Client: An aspartate on a strand of my target, a eukaryotic D-aminoacyl-tRNA deacylase, draws lysine, arginine and asparagine side chains from my minibinder.

The target is: MKAVIQRVTAASVTVDGEVVGQIGRGLCLLVGIAVDDTPKDVDWLAKKVTTLRLFEDAETGKAWDKSVKDLDLGILSVSQFTLYAVTSKGAKPDFHLAAKSDMSKDMYMGFLEKLGTAHKPERIQDGRFGAMMNVNIQNDGPVTILLDSRSK

The starting binder is: EQVTMALNVPLRKGETYAETKARGEKAIAVIKEAKKASADPGQKMTVEMYLPNANPENPAGAKVRIFVKASRELVKDIYKALEAKGFDTNN

In silico complex, binder last:
């Protein structure tokens, strides 16, 4: 299970001209699910996302001191199967390592639920699974972290 | 043996959170009826409803979210029942 984490001042998802999810300050996630992912990969990723210290302490100015949970900030999660692109075999990417749409939906919804349990359900926003989405990301820093449950 | 599904019930333009929550409660009634009509009406099911509001100053994209934990077979029946009642299961 893979994620790209971006620290944001704002992020949103638009489908057919309508905002379907948004946050202010917090984390925007692009999440890929592999064919052989299990609930343990979901648990690991939800814990990592919510506990990583990617924010400064506003009182001390100490960098990398506070998590999204510590600061009670938003998480916008977006499903992104293309994180499992295989590009080594030519110009056309291959996605055979990514879970199929029907099997990945339940795993992804389980991930959203675990994010809420690990943080707060009301702080979790999402896109629309399987839709064509416009994702607006205002990266703060920039700060971009790659996570892979298979490369702990 | 349980899987998780989610249903988002979006806040409509001009709708209050109370009105959106009432539509969420109608969706829960459909989910419970699908369990009663299933092959195993006595099976365990968890249903929880949340109002995820990550940006209270900007309500665009606000929604009621319902998580259901049930057997994979019941989740398939729930999706069909919700769609038949006009809920968008891909929100």
């Amino acid at each position: 299970m893979k994620a790209v984490i971006q620290r944001v001042t704002a992020a949103s998802v638009t489908v057919d001209g309508e905002v379907v999810g948004q946050i202010g300050r917090g984390l925007c996630l692009l999440v890929g699910i592999a064919v052989d992912d299990t609930p343990k990969d979901v648990d690991w990723l939800a814990k990592k996302v919510t506990t990583l210290r990617l924010f400064e302490d506003a009182e001390t100015g100490k960098a990398w001191d506070k998590s999204v949970k510590d600061l009670d900030l938003g998480i916008l999660s977006v499903s992104q199967f293309t994180l499992y692109a295989v590009t080594s075999k030519g110009a056309k990417p291959d996605f055979h390592l990514a879970a199929k749409s029907d099997m990945s939906k339940d795993m992804y919804m389980g991930f959203l639920e675990k994010l809420g349990t690990a943080h707060k359900p009301e702080r979790i926003q999402d896109g629309r699974f399987g839709a064509m989405m416009n994702v607006n990301i205002q990266n703060d820093g920039p700060v971009t972290i790659l996570l892979d449950s298979r490369s702990k | 043996e349980q899987v998780t599904m989610a249903l988002n019930v979006p806040l409509r333009k001009g709708e209050t959170y109370a009105e959106t929550k009432a539509r969420g409660e109608k969706a829960i009634a459909v989910i419970k009826e699908a369990k009663k009509a299933s092959a195993d009406p006595g099976q365990k099911m968890t249903v929880e409803m949340y109002l995820p509001n990550a940006n209270p100053e900007n309500p665009a994209g606000a929604k009621v979210r319902i998580f259901v934990k049930a057997s994979r077979e019941l989740v398939k029946d729930i999706y069909k029942a919700l769609e038949a009642k006009g809920f968008d299961t891909n929100n």

Consultant: Every structure and binding outcome here is a computed prediction, with nothing measured. The binder's sheet lies against target helices and a strand, with a loop reaching alongside. Each binder mutant is compared with the working design, the best so far.

Client: Would F to H at position 67, R to K at 72 and N to F at 90 disrupt binding?

Consultant: Yes, predicted binding is severely disrupted. Binder F67 originally rests against target L112 and E113, and binder R72 pairs with target D106, while N90 is peripheral. The mutant has no reliable pose, so lost packing is only a possible cause.

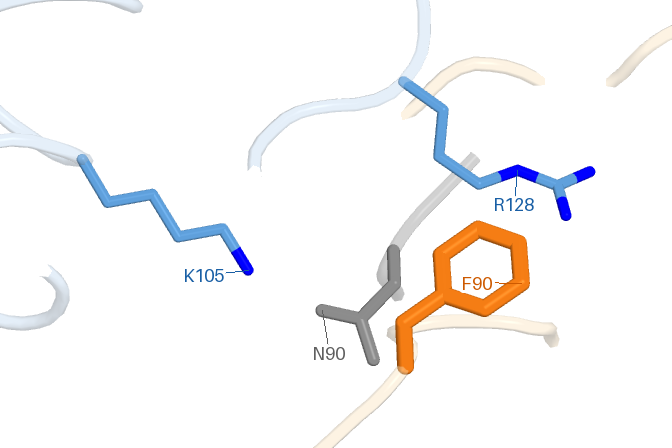
N to F at 90, overlaid on the earlier pose, with the old side chain gray, the new orange, and target K105 and R128 blue. Only one of the repeated predictions is pictured each time, with dashes for its possible hydrogen bonds; a bond that most other predictions lack is treated as absent in the text.

Client: Will the target be bound less tightly after N to A at position 58, A to D at 60 and Y to K at 79?

Consultant: Yes, far less tightly, the prediction says. Binder N58 and A60 start out hydrogen-bonded to target Q22, with A60 also against target V19; binder Y79 only grazes the target. The new contacts are uncertain, but a charge beside valine may be costly.

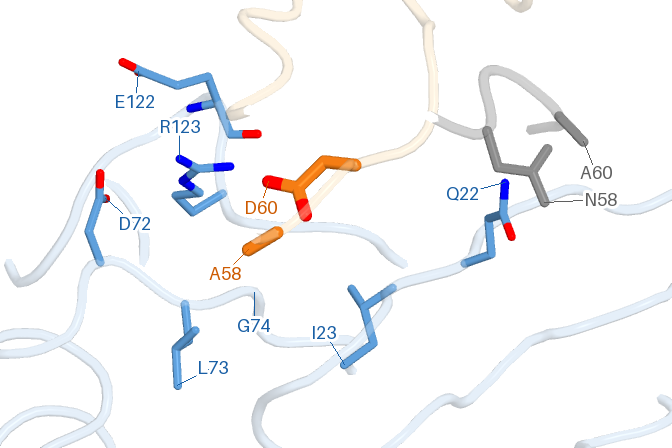
A to D at 60 and N to A at 58, overlaid on the earlier pose near target Q22, I23 and E122.

Client: What is the net effect of R to K at position 65, F to Y at 67 and R to K at 72?

Consultant: A net loss in predicted binding, with no dependable pose. Binder R65 normally holds both target D126 and the target I124 backbone. Lysine keeps the charge but may not span both, though the other mutations could equally be responsible.

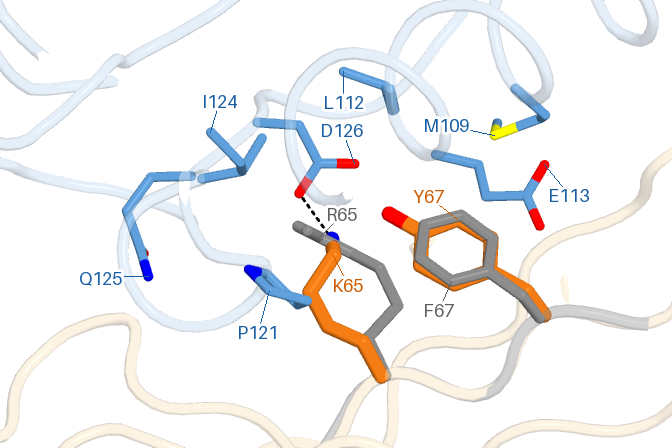
F to Y at 67 and R to K at 65, with target L112, E113, I124 and D126.

Client: Tighter or looser after L to N at position 51, R to D at 65 and Y to W at 79?

Consultant: Much looser, as modelled. Binder L51 and Y79 are marginal contacts, so I suspect position 65, where an acid would repel target D126. The mutant's placement is too uncertain to confirm that.

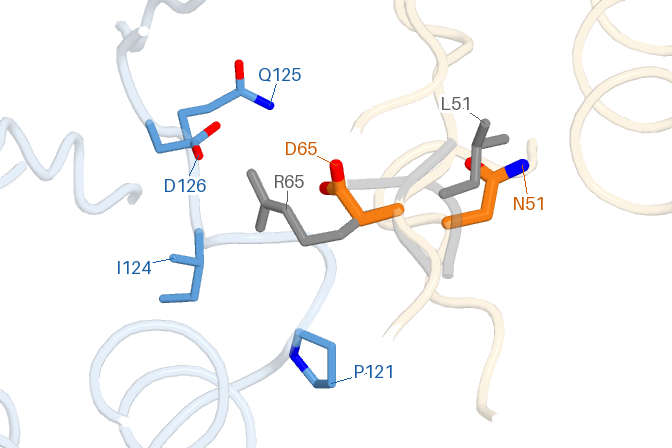
R to D at 65 and L to N at 51, overlaid on the earlier pose near target P121, I124 and D126.

Client: With P to Y at position 52, A to W at 54 and Y to Q at 79, is binding tightened or loosened?

Consultant: Loosened, by the look of the prediction. Small binder A54 nestles against target R123 and Q125, its backbone bonded to that of target E122. Tryptophan may not fit there, but no trustworthy pose emerges.

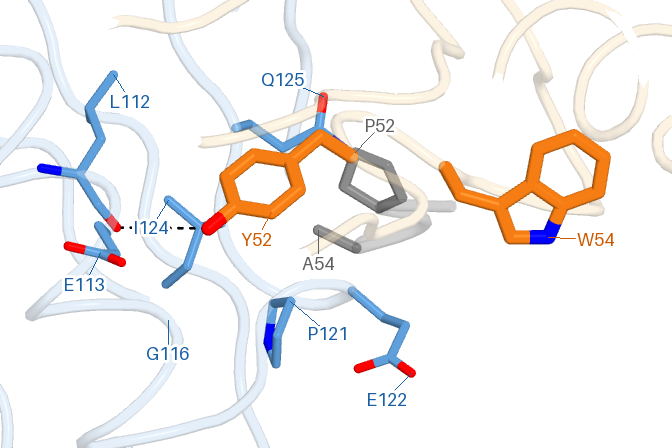
P to Y at 52 and A to W at 54, with target P121, E122 and Q125.

Client: Would G to L at position 61 disrupt binding?

Consultant: No, it enhances predicted binding and enters the working design. Glycine hardly reaches the target, whereas leucine lies along target V19, V20, G21 and Q22, probably burying more of that strand. Binder N55 also gains hydrogen bonds to target Q125 and the Q22 backbone, although some neighbouring contacts go.

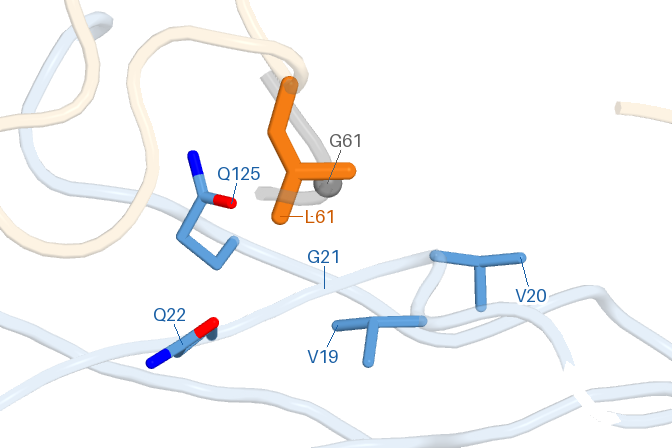
G to L at 61, with target V19 through Q22 and Q125.

Client: Will the target be bound less tightly after A to M at position 6, N to Q at 8 and E to K at 48?

Consultant: No, more tightly in the model, and all three carry forward. Binder M6 reaches beyond target M109 to L112. Binder Q8 hydrogen-bonds to target D126, which N8 no longer holds steadily, and binder K48 removes a negative charge beside target E113. Any of these could contribute.

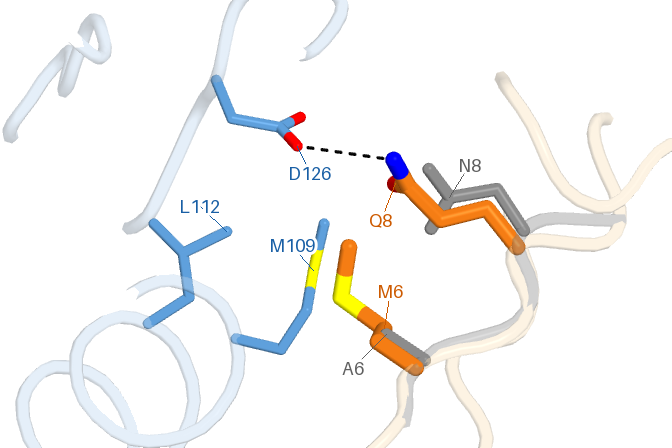
A to M at 6 and N to Q at 8, with target M109, L112 and D126.

Client: What is the net effect of L to P at position 51?

Consultant: Essentially none is predicted, so the working design stands. Neither side chain keeps contact with the target.

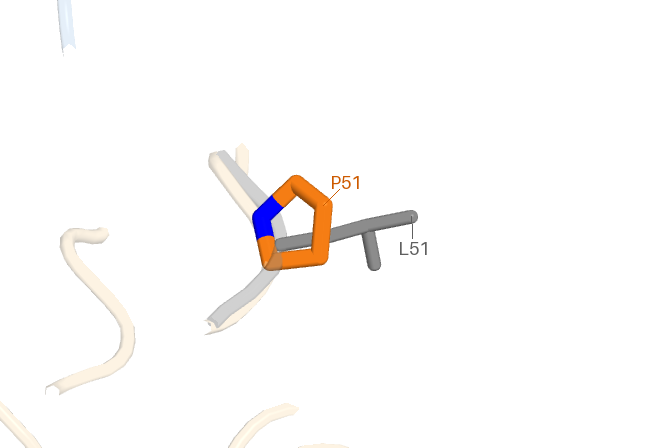
L to P at 51, with no target residue close enough to draw.

Client: Tighter or looser after N to D at position 55?

Consultant: Looser, by prediction. Binder N55's hydrogen bonds to target Q125 and the Q22 backbone vanish, and D55 merely brushes target E122 and R123. Aspartate's side chain cannot donate hydrogen bonds as the amide does, which may explain it.

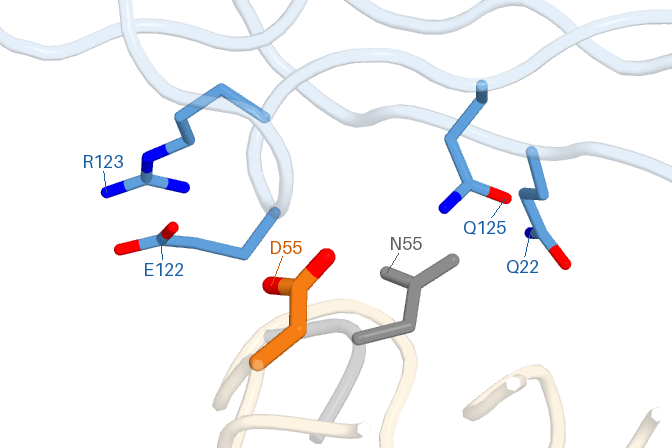
N to D at 55, with target Q22, E122, R123 and Q125.

Client: With G to A at position 24, P to I at 52 and D to E at 77, is binding tightened or loosened?

Consultant: Seemingly neither, as computed, so none is kept. Binder I52 gains contact with target E122 while binder N53 loses it, perhaps an even trade. The other two positions make no lasting target contact.

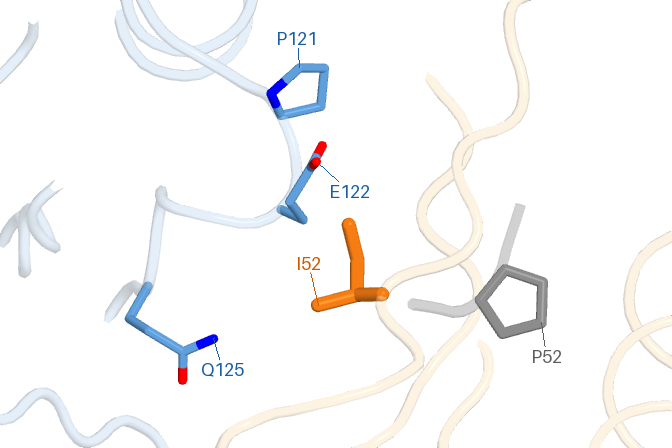
P to I at 52, with target P121, E122 and Q125.

Client: Would T to Y at position 4, Q to Y at 8 and K to M at 63 disrupt binding?

Consultant: Yes, predicted binding suffers greatly. Both tyrosines keep their predecessors' target partners, M109 and G110 for position 4 and D126 for position 8. Binder M63, however, gives up the salt bridge to target D126, a plausible cause that is not isolated here.

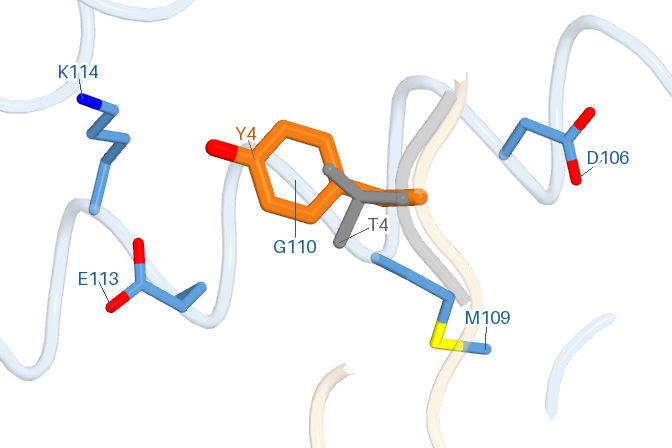
T to Y at 4, with target D106, M109, G110 and E113.

Client: Will the target be bound less tightly after G to D at position 42?

Consultant: No, about equally tightly in the model. This binder loop position has no stable target contact either way, and glycine stays.

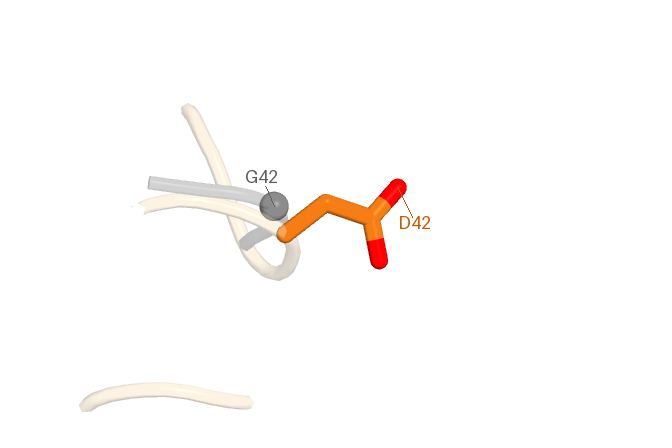
G to D at 42, with no target residue near enough to show.

Client: What is the net effect of L to P at position 51, P to I at 52 and K to L at 69?

Consultant: A net gain in predicted binding, making this the working design. Binder I52 settles against target P121 and E122, binder P51 skims that glutamate, and binder L69 forfeits a salt bridge to target E113. The first two mutations appear earlier in neutral mutants, so the gain may come from their pairing or from L69; the contacts don't settle it.

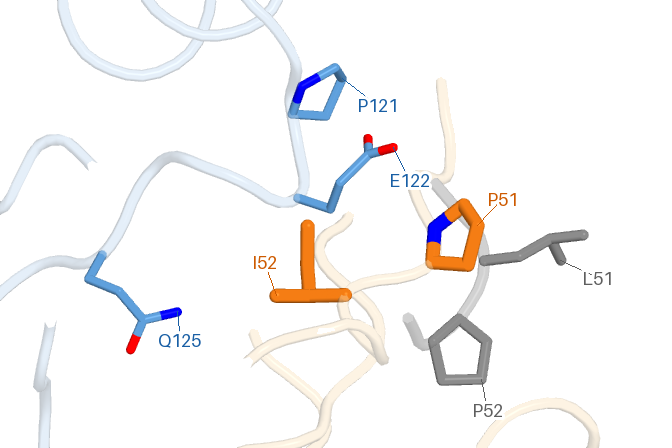
P to I at 52 and L to P at 51, with target P121, E122 and Q125.

Client: Tighter or looser after I to M at position 52?

Consultant: Looser, the model suggests. Methionine loses target P121 and scarcely meets E122, so branched, less flexible isoleucine probably fits this patch better.

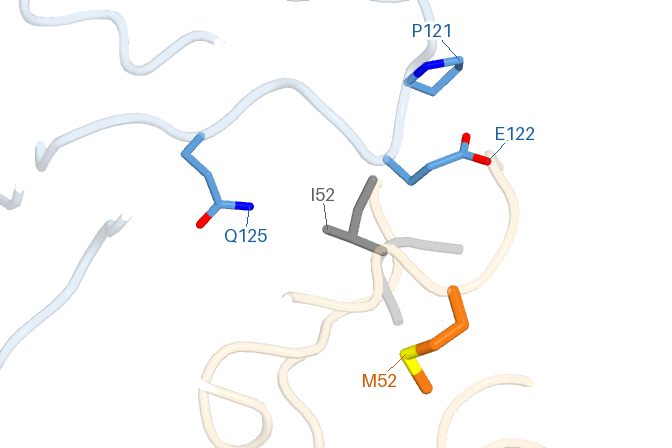
I to M at 52, with target P121, E122 and Q125.

Client: With F to E at position 67, is binding tightened or loosened?

Consultant: Greatly loosened, going by the prediction, with no credible pose. The likely reason is that an acid replaces the ring covering hydrophobic target L112 and faces negatively charged target E113.

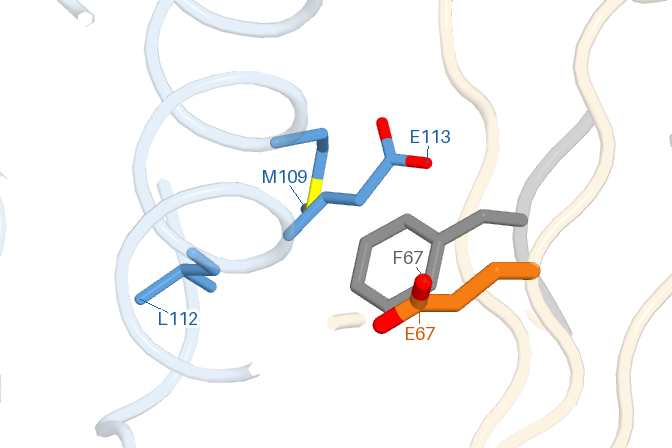
F to E at 67, with target M109, L112 and E113.

Client: Which design is best overall?

Consultant: The one carrying M6, Q8, K48, P51, I52, L61 and L69. It is predicted to bind far better than the start, with a confidently modelled interface.

Its sequence is: EQVTMMLQVPLRKGETYAETKARGEKAIAVIKEAKKASADPGQKMTVKMYPINANPENPALAKVRIFVLASRELVKDIYKALEAKGFDTNN

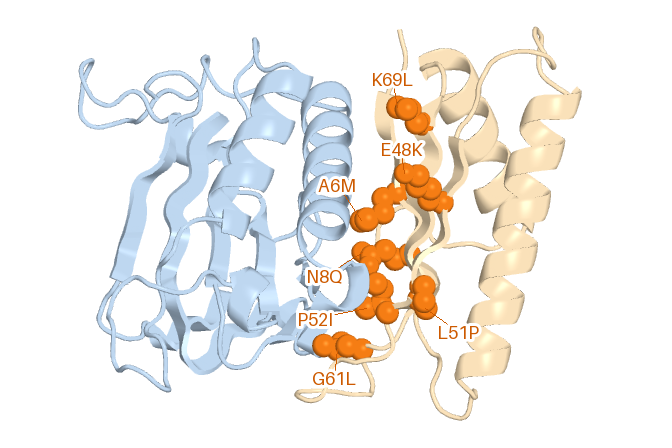
The final complex, with the target pale blue, the binder pale orange and side chains differing from the start as orange spheres.

Client: What does this target want from a binder?

Consultant: The predictions favor hydrophobic cover on its helices: binder F67 against target L112 and E113, methionine at 6 over target M109 and L112, and isoleucine at 52 beside binder Y50 on target P121. They also favor leucine at 61 along the target strand from V19 to Q22.

Among polar contacts, they favor surrounding target D126 with binder K63, R65 and Q8, and keeping an amide at 55 for target Q22 and Q125. Binder K48 and R72 pair with target E113 and D106, though their individual worth is untested.

They disfavor acids at binder positions 55 and 67, and methionine at 52. Less certainly, since these come bundled with other mutations, they disfavor acids at 60 or 65, bulk at 54 and losing the positive charge at 63.